The target was a bacterial protein containing a polymerase nucleotidyl transferase domain.

Target sequence: MALSKDEVIRIANAFLETIRDKQNVRQAYLFGSFAKGTAKPYGDVDLAIVLASSDSSEESPFDESFRIFHEAQEYNSLLEVVCFRQEEFDQDGGAIVKKIKQEGIRLI

The binder was a nanobody, numbered here sequentially along its chain.

Starting sequence: EVQLVESGGGLVQAGGSLRLSCVASGIDLGNKLMAWYRQPPGNERDWVATIGHRRTKYADSVKGRFTVSRDNAKNTLYLQMNSLEPEDTATYYCWDNIHRIWGQGTLVTVSS

This is the structural model for those sequences.
């Protein structure tokens, strides 16, 4: 059975609630086929998460992304998370960031 | 243009070893989150291993047998596969988390 956009948003929001306080989430977007309305059955739920920046981070942003990616997969295997730090997301140059800003559904 | 190209697949007997390579072009791999997946014949694509900056994680079915690594000077991701079993037969794909791209895949066949 194909997921509706509303069901996908509910799944994404439920996951975000599990991490929001621990991970300094500033913004979150649903993007990809569900955001565009071109979803196929059993398609992945593409979720972009924008995290607060840290100059003195003890954890690499890539290992932070690693942890959140796997937390999402364990929560619901359909979730495909990509993370950005705030300054990375604010830059206008990456094709993926532009696509998220243009086509994404803002959840946070 | 961003591309990922896998290689190193082939036919190997059970108990054997292979090392897969995934060469990236159009991006620097750096310390980015990358993963290996595999698709057994007639089945869905399964997660195999993930590598971040200093962390790795493996599917239970491959722990202790497979090792993911990268060589940034060659812009290449590796999957070392040891003690191969027939159940490891699959097309193996590398995956770039940020760009949401897959390679074309490399076939590994493990004969009993």
């Amino acid at each position: 059975m194909a997921l509706s956009k509303d069901e996908v948003i509910r799944i994404a929001n439920a996951f975000l609630e599990t991490i929001r306080d621990k991970q300094n989430v500033r913004q979150a977007y649903l993007f990809g086929s569900f955001a565009k309305g071109t979803a196929k059955p059993y398609g992945d739920v593409d979720l972009a998460i924008v995290l607060a920046s840290s100059d003195s981070s003890e954890e690499s942003p890539f290992d932070e992304s690693f942890r959140i990616f796997h937390e999402a997969q364990e929560y619901n295997s359909l979730l495909e998370v990509v993370c950005f730090r705030q300054e990375e997301f604010d830059q206008d140059g990456g094709a993926i960031v532009k696509k998220i800003k243009q086509e994404g559904i803002r959840l946070i | 243009e961003v591309q990922l190209v896998e290689s190193g697949g082939g036919l190997v007997q059970a108990g054997g070893s292979l090392r897969l390579s995934c060469v990236a072009s159009g991006i620097d791999l750096g310390n980015k989150l990358m993963a290996w997946y595999r698709q057994p014949p007639g089945n869905e694509r399964d997660w195999v291993a993930t590598i971040g900056h200093r962390r790795t994680k493996y599917a239970d079915s491959v722990k202790g047998r497979f090792t993911v690594s990268r060589d940034n000077a060659k812009n290449t991701l590796y999957l070392q596969m040891n003690s191969l079993e027939p159940e490891d037969t699959a097309t193996y794909y590398c995956w770039d988390n940020i760009h949401r791209i897959w390679g074309q895949g490399t076939l590994v066949t493990v004969s009993s």

The site on the target combined a helix bearing Phe62, Asp63, Phe66, Phe69 and His70 with strands bearing Asp46, Glu80, Val82 and Phe84. The nanobody's CDR1 and CDR2 lay mainly against the helix, while CDR3 reached the strands. All structures and binding changes were computed, and none was measured. We will compare each trial with the template, meaning the best design up to that point.

## Trial 1: Position 54

Arg54→Lys, in CDR2, was predicted to be neutral, so the template stayed. Both residues hydrogen-bonded to the target's Asp63 through the backbone, which probably made the side chain less important. The binder's Ile98 lost contact with the target's Val82, at no evident cost.

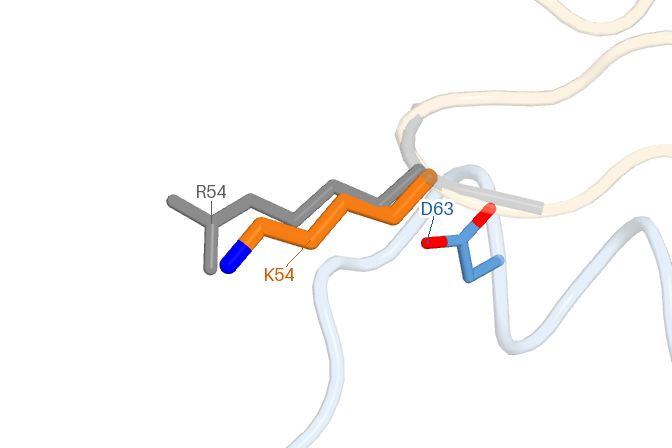
Arg54→Lys beside Asp63, with the old side chain gray, the new one orange and the target blue. Dashes in these pictures mark polar contacts in a single prediction; the text follows the consensus of the predictions, so the two can differ.

## Trial 2: Positions 53 and 55

His53→Arg with Arg55→Gly came out far behind in the prediction. In the template, these CDR2 residues both hydrogen-bonded to the target's Asp63 through their backbones, with His53 also engaging Ser60 and Arg55 lying against Phe66. The variant could not be placed reliably. Glycine may have removed packing and loosened the loop, but neither change was tested alone.

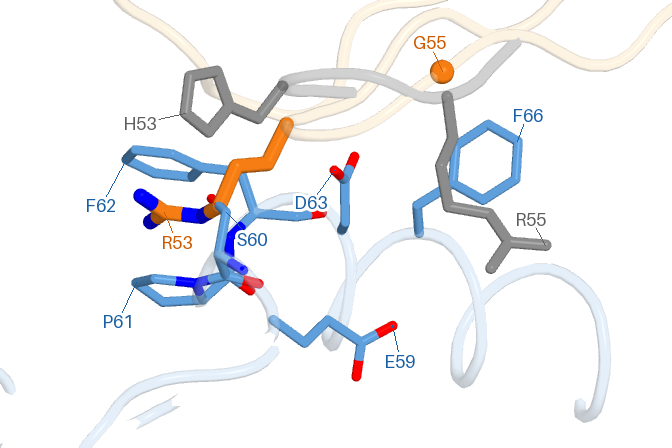
His53→Arg and Arg55→Gly laid onto the template's pose, near Ser60, Asp63 and Phe66.

## Trial 3: Position 97

Asn97→Lys, in CDR3, was predicted to impair binding severely. Asparagine had hydrogen-bonded to the backbone of the target's Val81 and rested against Val82, whereas lysine left the binding geometry uncertain. A short amide can pair neatly with an exposed strand, and a long, charged chain probably could not replace it.

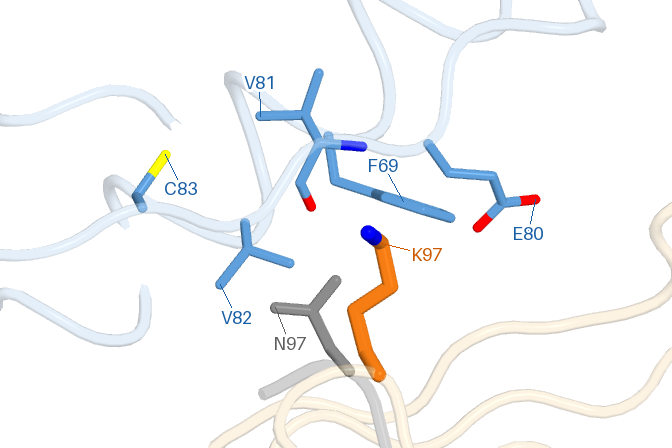
Asn97→Lys near Glu80, Val81 and Val82.

## Trial 4: Positions 32 and 97

With Lys32→Arg and Asn97→Arg, predicted affinity was lower. Lys32, in CDR1, had lain against the target's Phe62, but no dependable pose emerged for the variant. Losing the amide at 97 was a plausible cause, although the change at 32 may have contributed.

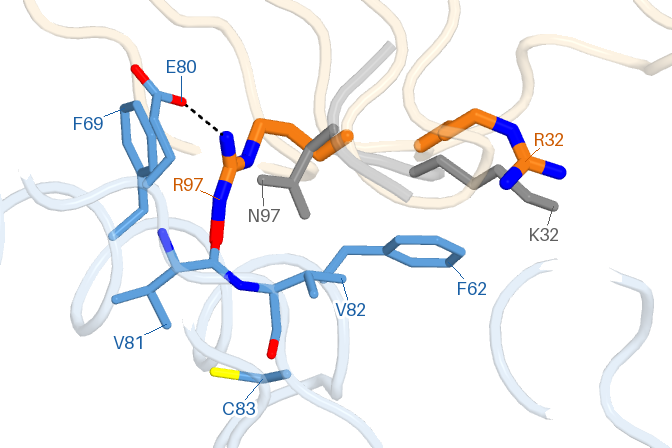
Lys32→Arg and Asn97→Arg, with Phe62, Val81 and Val82.

## Trial 5: Positions 50 and 98

Thr50→Ile with Ile98→Tyr was predicted to destabilize the complex greatly. Thr50, in CDR2, had touched the target's Phe66 and hydrogen-bonded to His70, while Ile98, in CDR3, had met Val82. Isoleucine lacks threonine's hydroxyl, and tyrosine needs extra room. Either could have mattered, and the variant's pose was too uncertain to say.

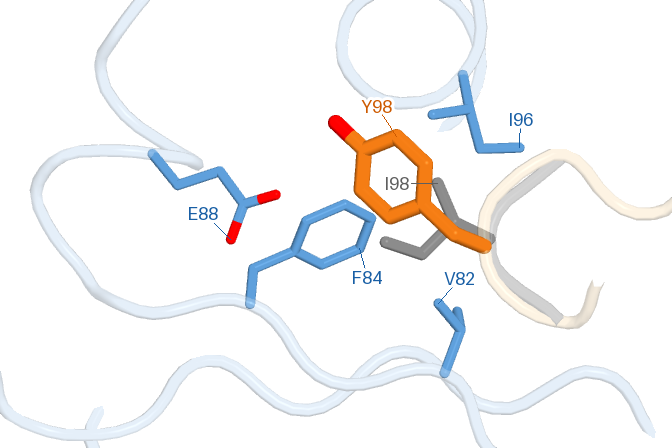
Ile98→Tyr laid onto the template's pose, near Val82, Phe84 and Ile96.

## Trial 6: Positions 31 and 97

The pair Asn31→Glu and Asn97→Asp was predicted to be strongly deleterious. Asn31, in CDR1, had touched the target's Phe62, and the variant's contacts could not be established. Aspartate resembles asparagine in shape but cannot donate a side-chain hydrogen bond, which may have mattered beside the backbone of the target's Val81.

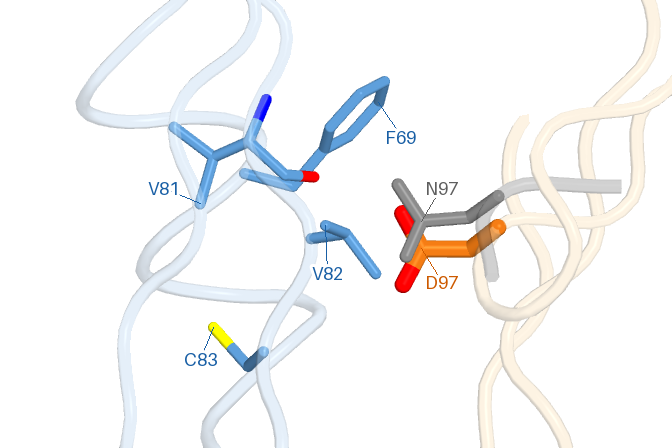
Asn97→Asp near Phe69, Val81 and Val82.

## Trial 7: Positions 31 and 55

Asn31→Glu with Arg55→Leu came out ahead in the prediction and became the template. Glu31 kept the contact with the target's Phe62. Leu55 packed against Asp63 and Phe66, as arginine had, and added Arg67. The backbone hydrogen bond from 55 to Asp63 dropped out of this model, as did the bond from the binder's His53 to Ser60.

Leucine may have suited the aromatic surface while removing a positive charge near Arg67, though the credit belonged to the pair. Since Glu31 was acceptable here, Asp97 became the likelier cause of the previous loss.

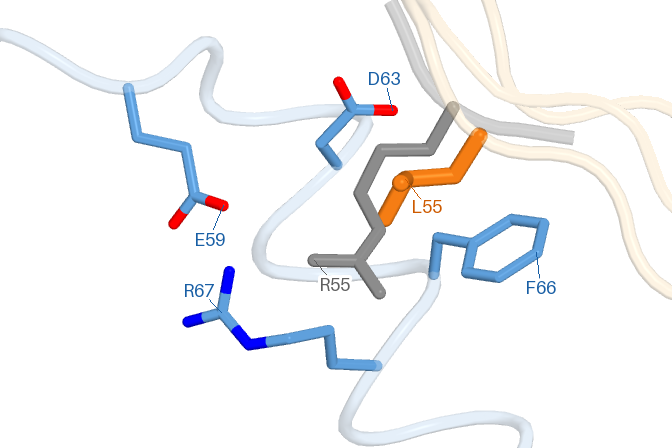
Arg55→Leu among Asp63, Phe66 and Arg67.

## Trial 8: Position 100

Arg100→Trp, in CDR3, was predicted to improve binding and was carried forward. Arginine had formed a salt bridge with the target's Asp46, hydrogen-bonded to the backbone of Glu80, and touched Phe31 and Ile96. Tryptophan gave up those polar bonds but lay against all these residues and Val82 too, while the binder's Ile98 gained contact with Phe84. Covering this partly hydrophobic patch with a broad ring was apparently worth more than pairing charges.

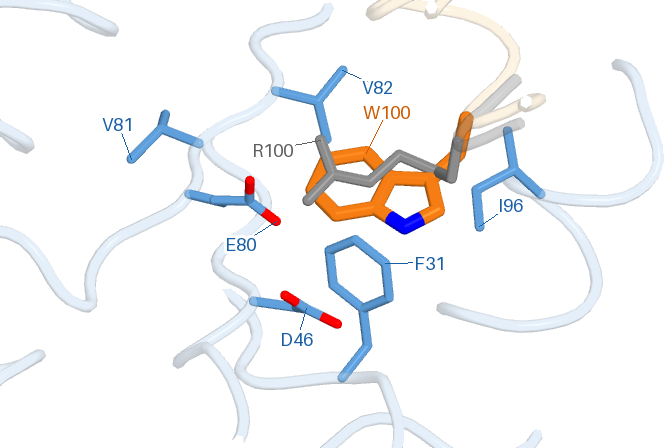
Arg100→Trp among Phe31, Asp46, Glu80, Val82 and Ile96.

## Trial 9: Positions 33 and 51

Predicted affinity was far lower with Leu33→Ile and Ile51→Trp. Leu33, in CDR1, had sat against the target's Ser65 and Phe66, while Ile51, in CDR2, only grazed Phe66. The model found no convincing placement for the variant. Altered branching at 33 or bulk at 51 could have disturbed the fit against the helix.

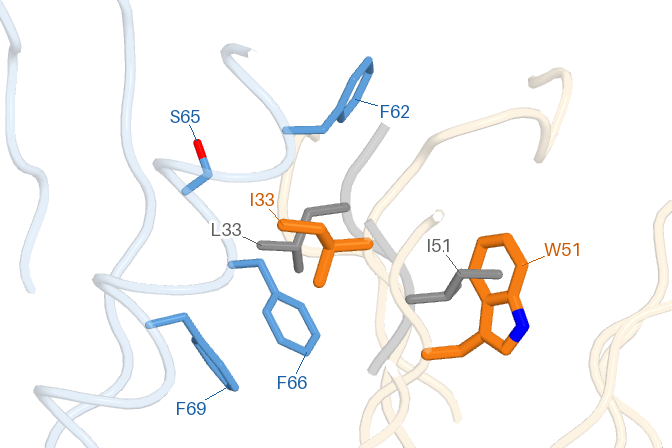
Leu33→Ile and Ile51→Trp near Ser65, Phe66 and Phe69.

## Trial 10: Positions 30 and 98

Gly30→Ser with Ile98→Leu was predicted to be beneficial, and both entered the template. Position 30, in CDR1, made no consistent target contact before or after, and Leu98 met the target's Phe84 as isoleucine had. The framework's Tyr37 gained a hydrogen bond to the target's Gln73. A subtle shift in fit was possible, but the contacts did not reveal which change helped.

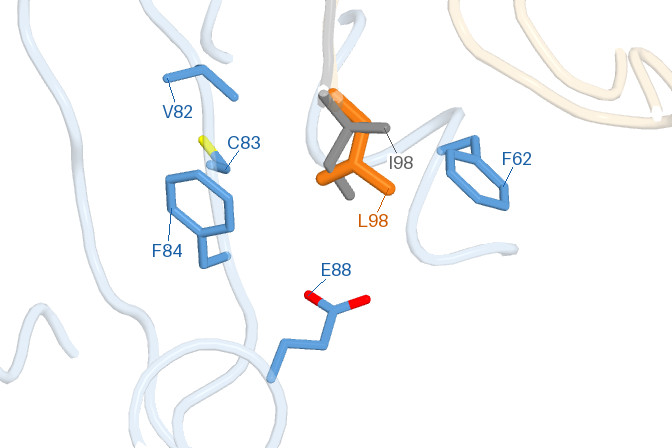
Ile98→Leu near Val82 and Phe84.

## Trial 11: Positions 95 and 97

Trp95→Phe with Asn97→Lys fell far behind in the prediction, and its pose was unreliable. Trp95, in CDR3, had packed against the target's Phe69, and a smaller ring might cover it less well. However, Lys97 alone had already brought a large predicted loss, so we learned little about position 95.

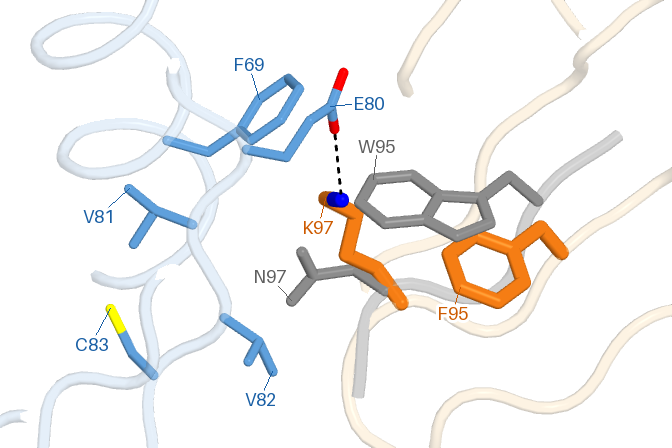
Trp95→Phe and Asn97→Lys near Phe69, Val81 and Val82.

## Trial 12: Position 57

Lys57→Tyr, in CDR2, was predicted to destabilize the complex severely. Lysine had lain along the target's Phe66 and His70 and formed a salt bridge with Glu74. Tyrosine yielded no trustworthy pose. This spot seemed to need both a slender hydrocarbon chain and a positive tip.

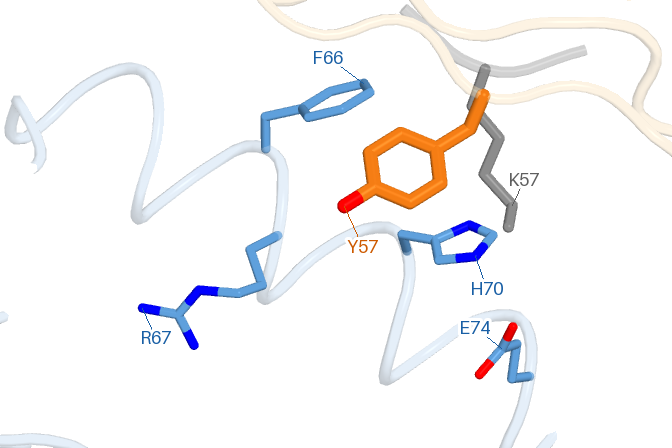
Lys57→Tyr near Phe66, His70 and Glu74.

## Trial 13: Position 55

Leu55→Tyr lowered predicted affinity sharply. Tyrosine still touched the target's Asp63 and Phe66, but lost the Arg67 contact and the backbone hydrogen bond to Asp63 that leucine made in the current template. The rigid ring probably kept the loop from settling against the helix.

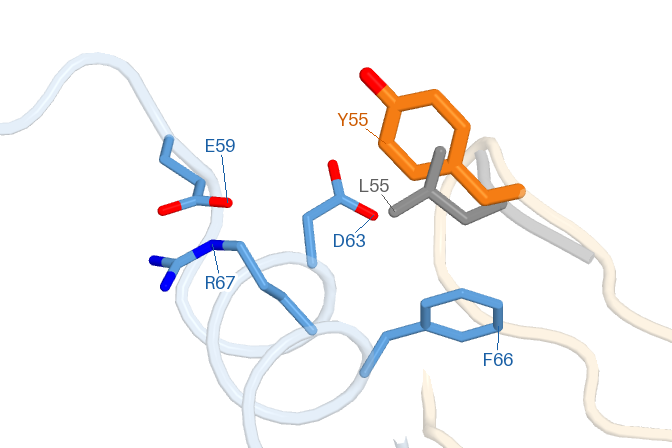
Leu55→Tyr among Asp63, Phe66 and Arg67.

## Trial 14: Positions 52 and 100

Gly52→Trp with Trp100→Leu was predicted to impair binding greatly, and the variant's placement was unresolved. Gly52, in CDR2, had just brushed the target's Asp63 and Phe66, perhaps leaving no room for a ring. Leucine, meanwhile, offered less surface than tryptophan for the patch around the target's Phe31, Val82 and Ile96. The two effects could not be separated.

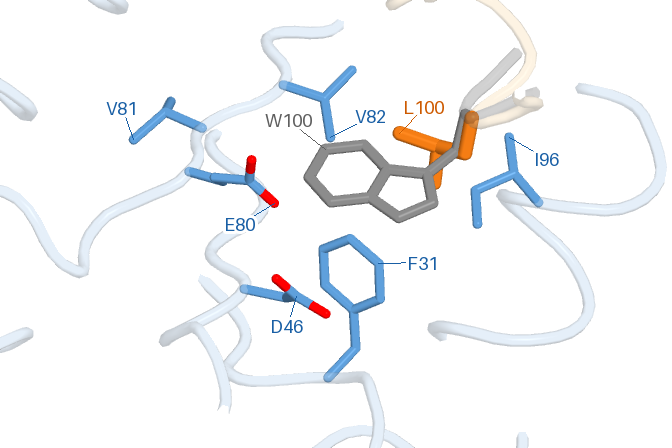
Trp100→Leu laid onto the template's pose, near Phe31, Val82 and Ile96.

## Trial 15: Positions 32 and 100

Together, Lys32→Ser and Trp100→Arg were predicted to be highly deleterious. Arginine restored the salt bridge to the target's Asp46 and the bond to Glu80's backbone, but lost Val81 and Val82. Serine scarcely reached Phe62. Neighboring contacts shifted too, with the binder's Glu31 leaving Phe62 and Tyr37 losing its bond to Gln73. This agreed with the earlier preference for tryptophan, although shortening residue 32 may have added to the loss.

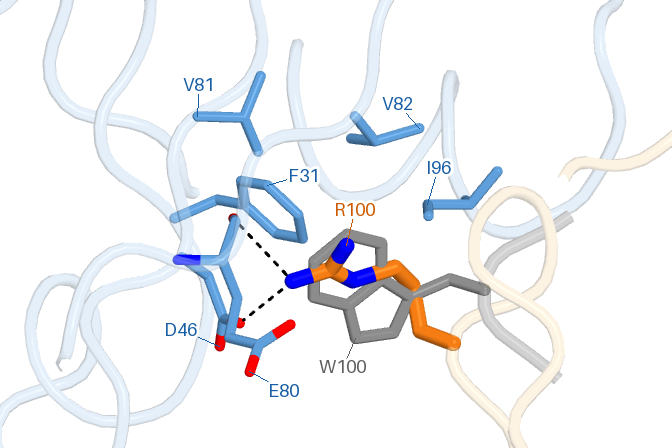
Trp100→Arg among Phe31, Asp46, Glu80 and Val82.

## Trial 16: Positions 97 and 100

Asn97→Phe with Trp100→Lys came out far behind in the prediction. Phe97 met the target's Phe69, abandoning Val82 and the hydrogen bond to Val81, while the binder's Trp95 lost its own contact with Phe69. Lys100 formed a salt bridge with Asp46 and kept Phe31 and Ile96, but no longer touched Glu80, Val81 or Val82. Together, the changes appeared to loosen CDR3's hold on the strand.

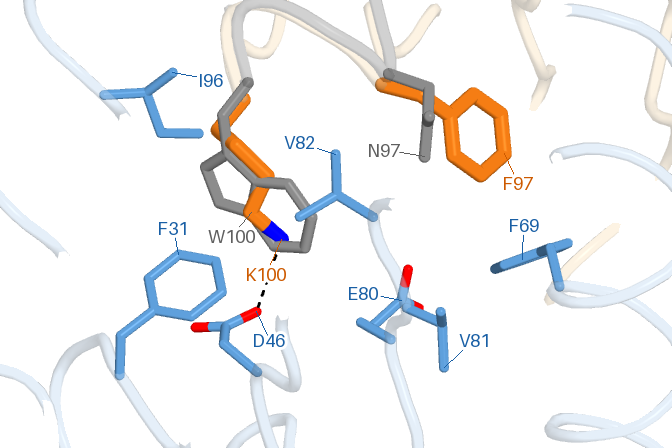
Asn97→Phe and Trp100→Lys, with Asp46, Phe69, Val81 and Val82.

## What the predictions favored

The best design was the template from trial 10, carrying Gly30→Ser, Asn31→Glu, Arg55→Leu, Ile98→Leu and Arg100→Trp. Its predicted affinity was far higher than that of the starting nanobody, and its interface was modelled with moderate confidence.

Final sequence: EVQLVESGGGLVQAGGSLRLSCVASGIDLSEKLMAWYRQPPGNERDWVATIGHRLTKYADSVKGRFTVSRDNAKNTLYLQMNSLEPEDTATYYCWDNLHWIWGQGTLVTVSS

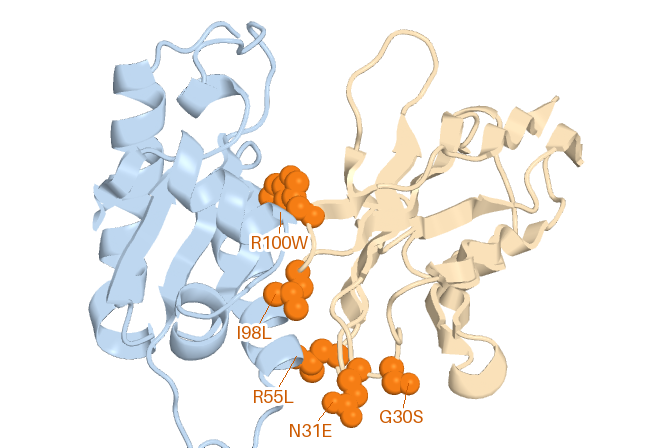
The final complex, with the target pale blue, the binder pale orange and the side chains that differ from the start as orange spheres.

So what did this target want? On the strands, the predictions favored a broad aromatic at binder position 100, covering the target's Phe31, Val82 and Ile96. They also favored a short amide at 97 for the backbone of Val81, since every variant replacing it fell behind. An aliphatic residue at 98 accompanied these, against Phe84.

Along the helix, they favored leucine at 55 and lysine at 57, packing against the target's Phe66, with the lysine reaching Glu74. CDR2's backbone held Asp63, and position 54 accepted either arginine or lysine. The best design also kept Glu31 and Lys32 on Phe62, Leu33 on Phe66, Thr50 on His70 and Trp95 on Phe69, though none of these was tested alone.

The predictions argued against tyrosine at 55 or 57, against trading the ring at 100 for a salt bridge and, less certainly, against extra bulk at 51 or 52.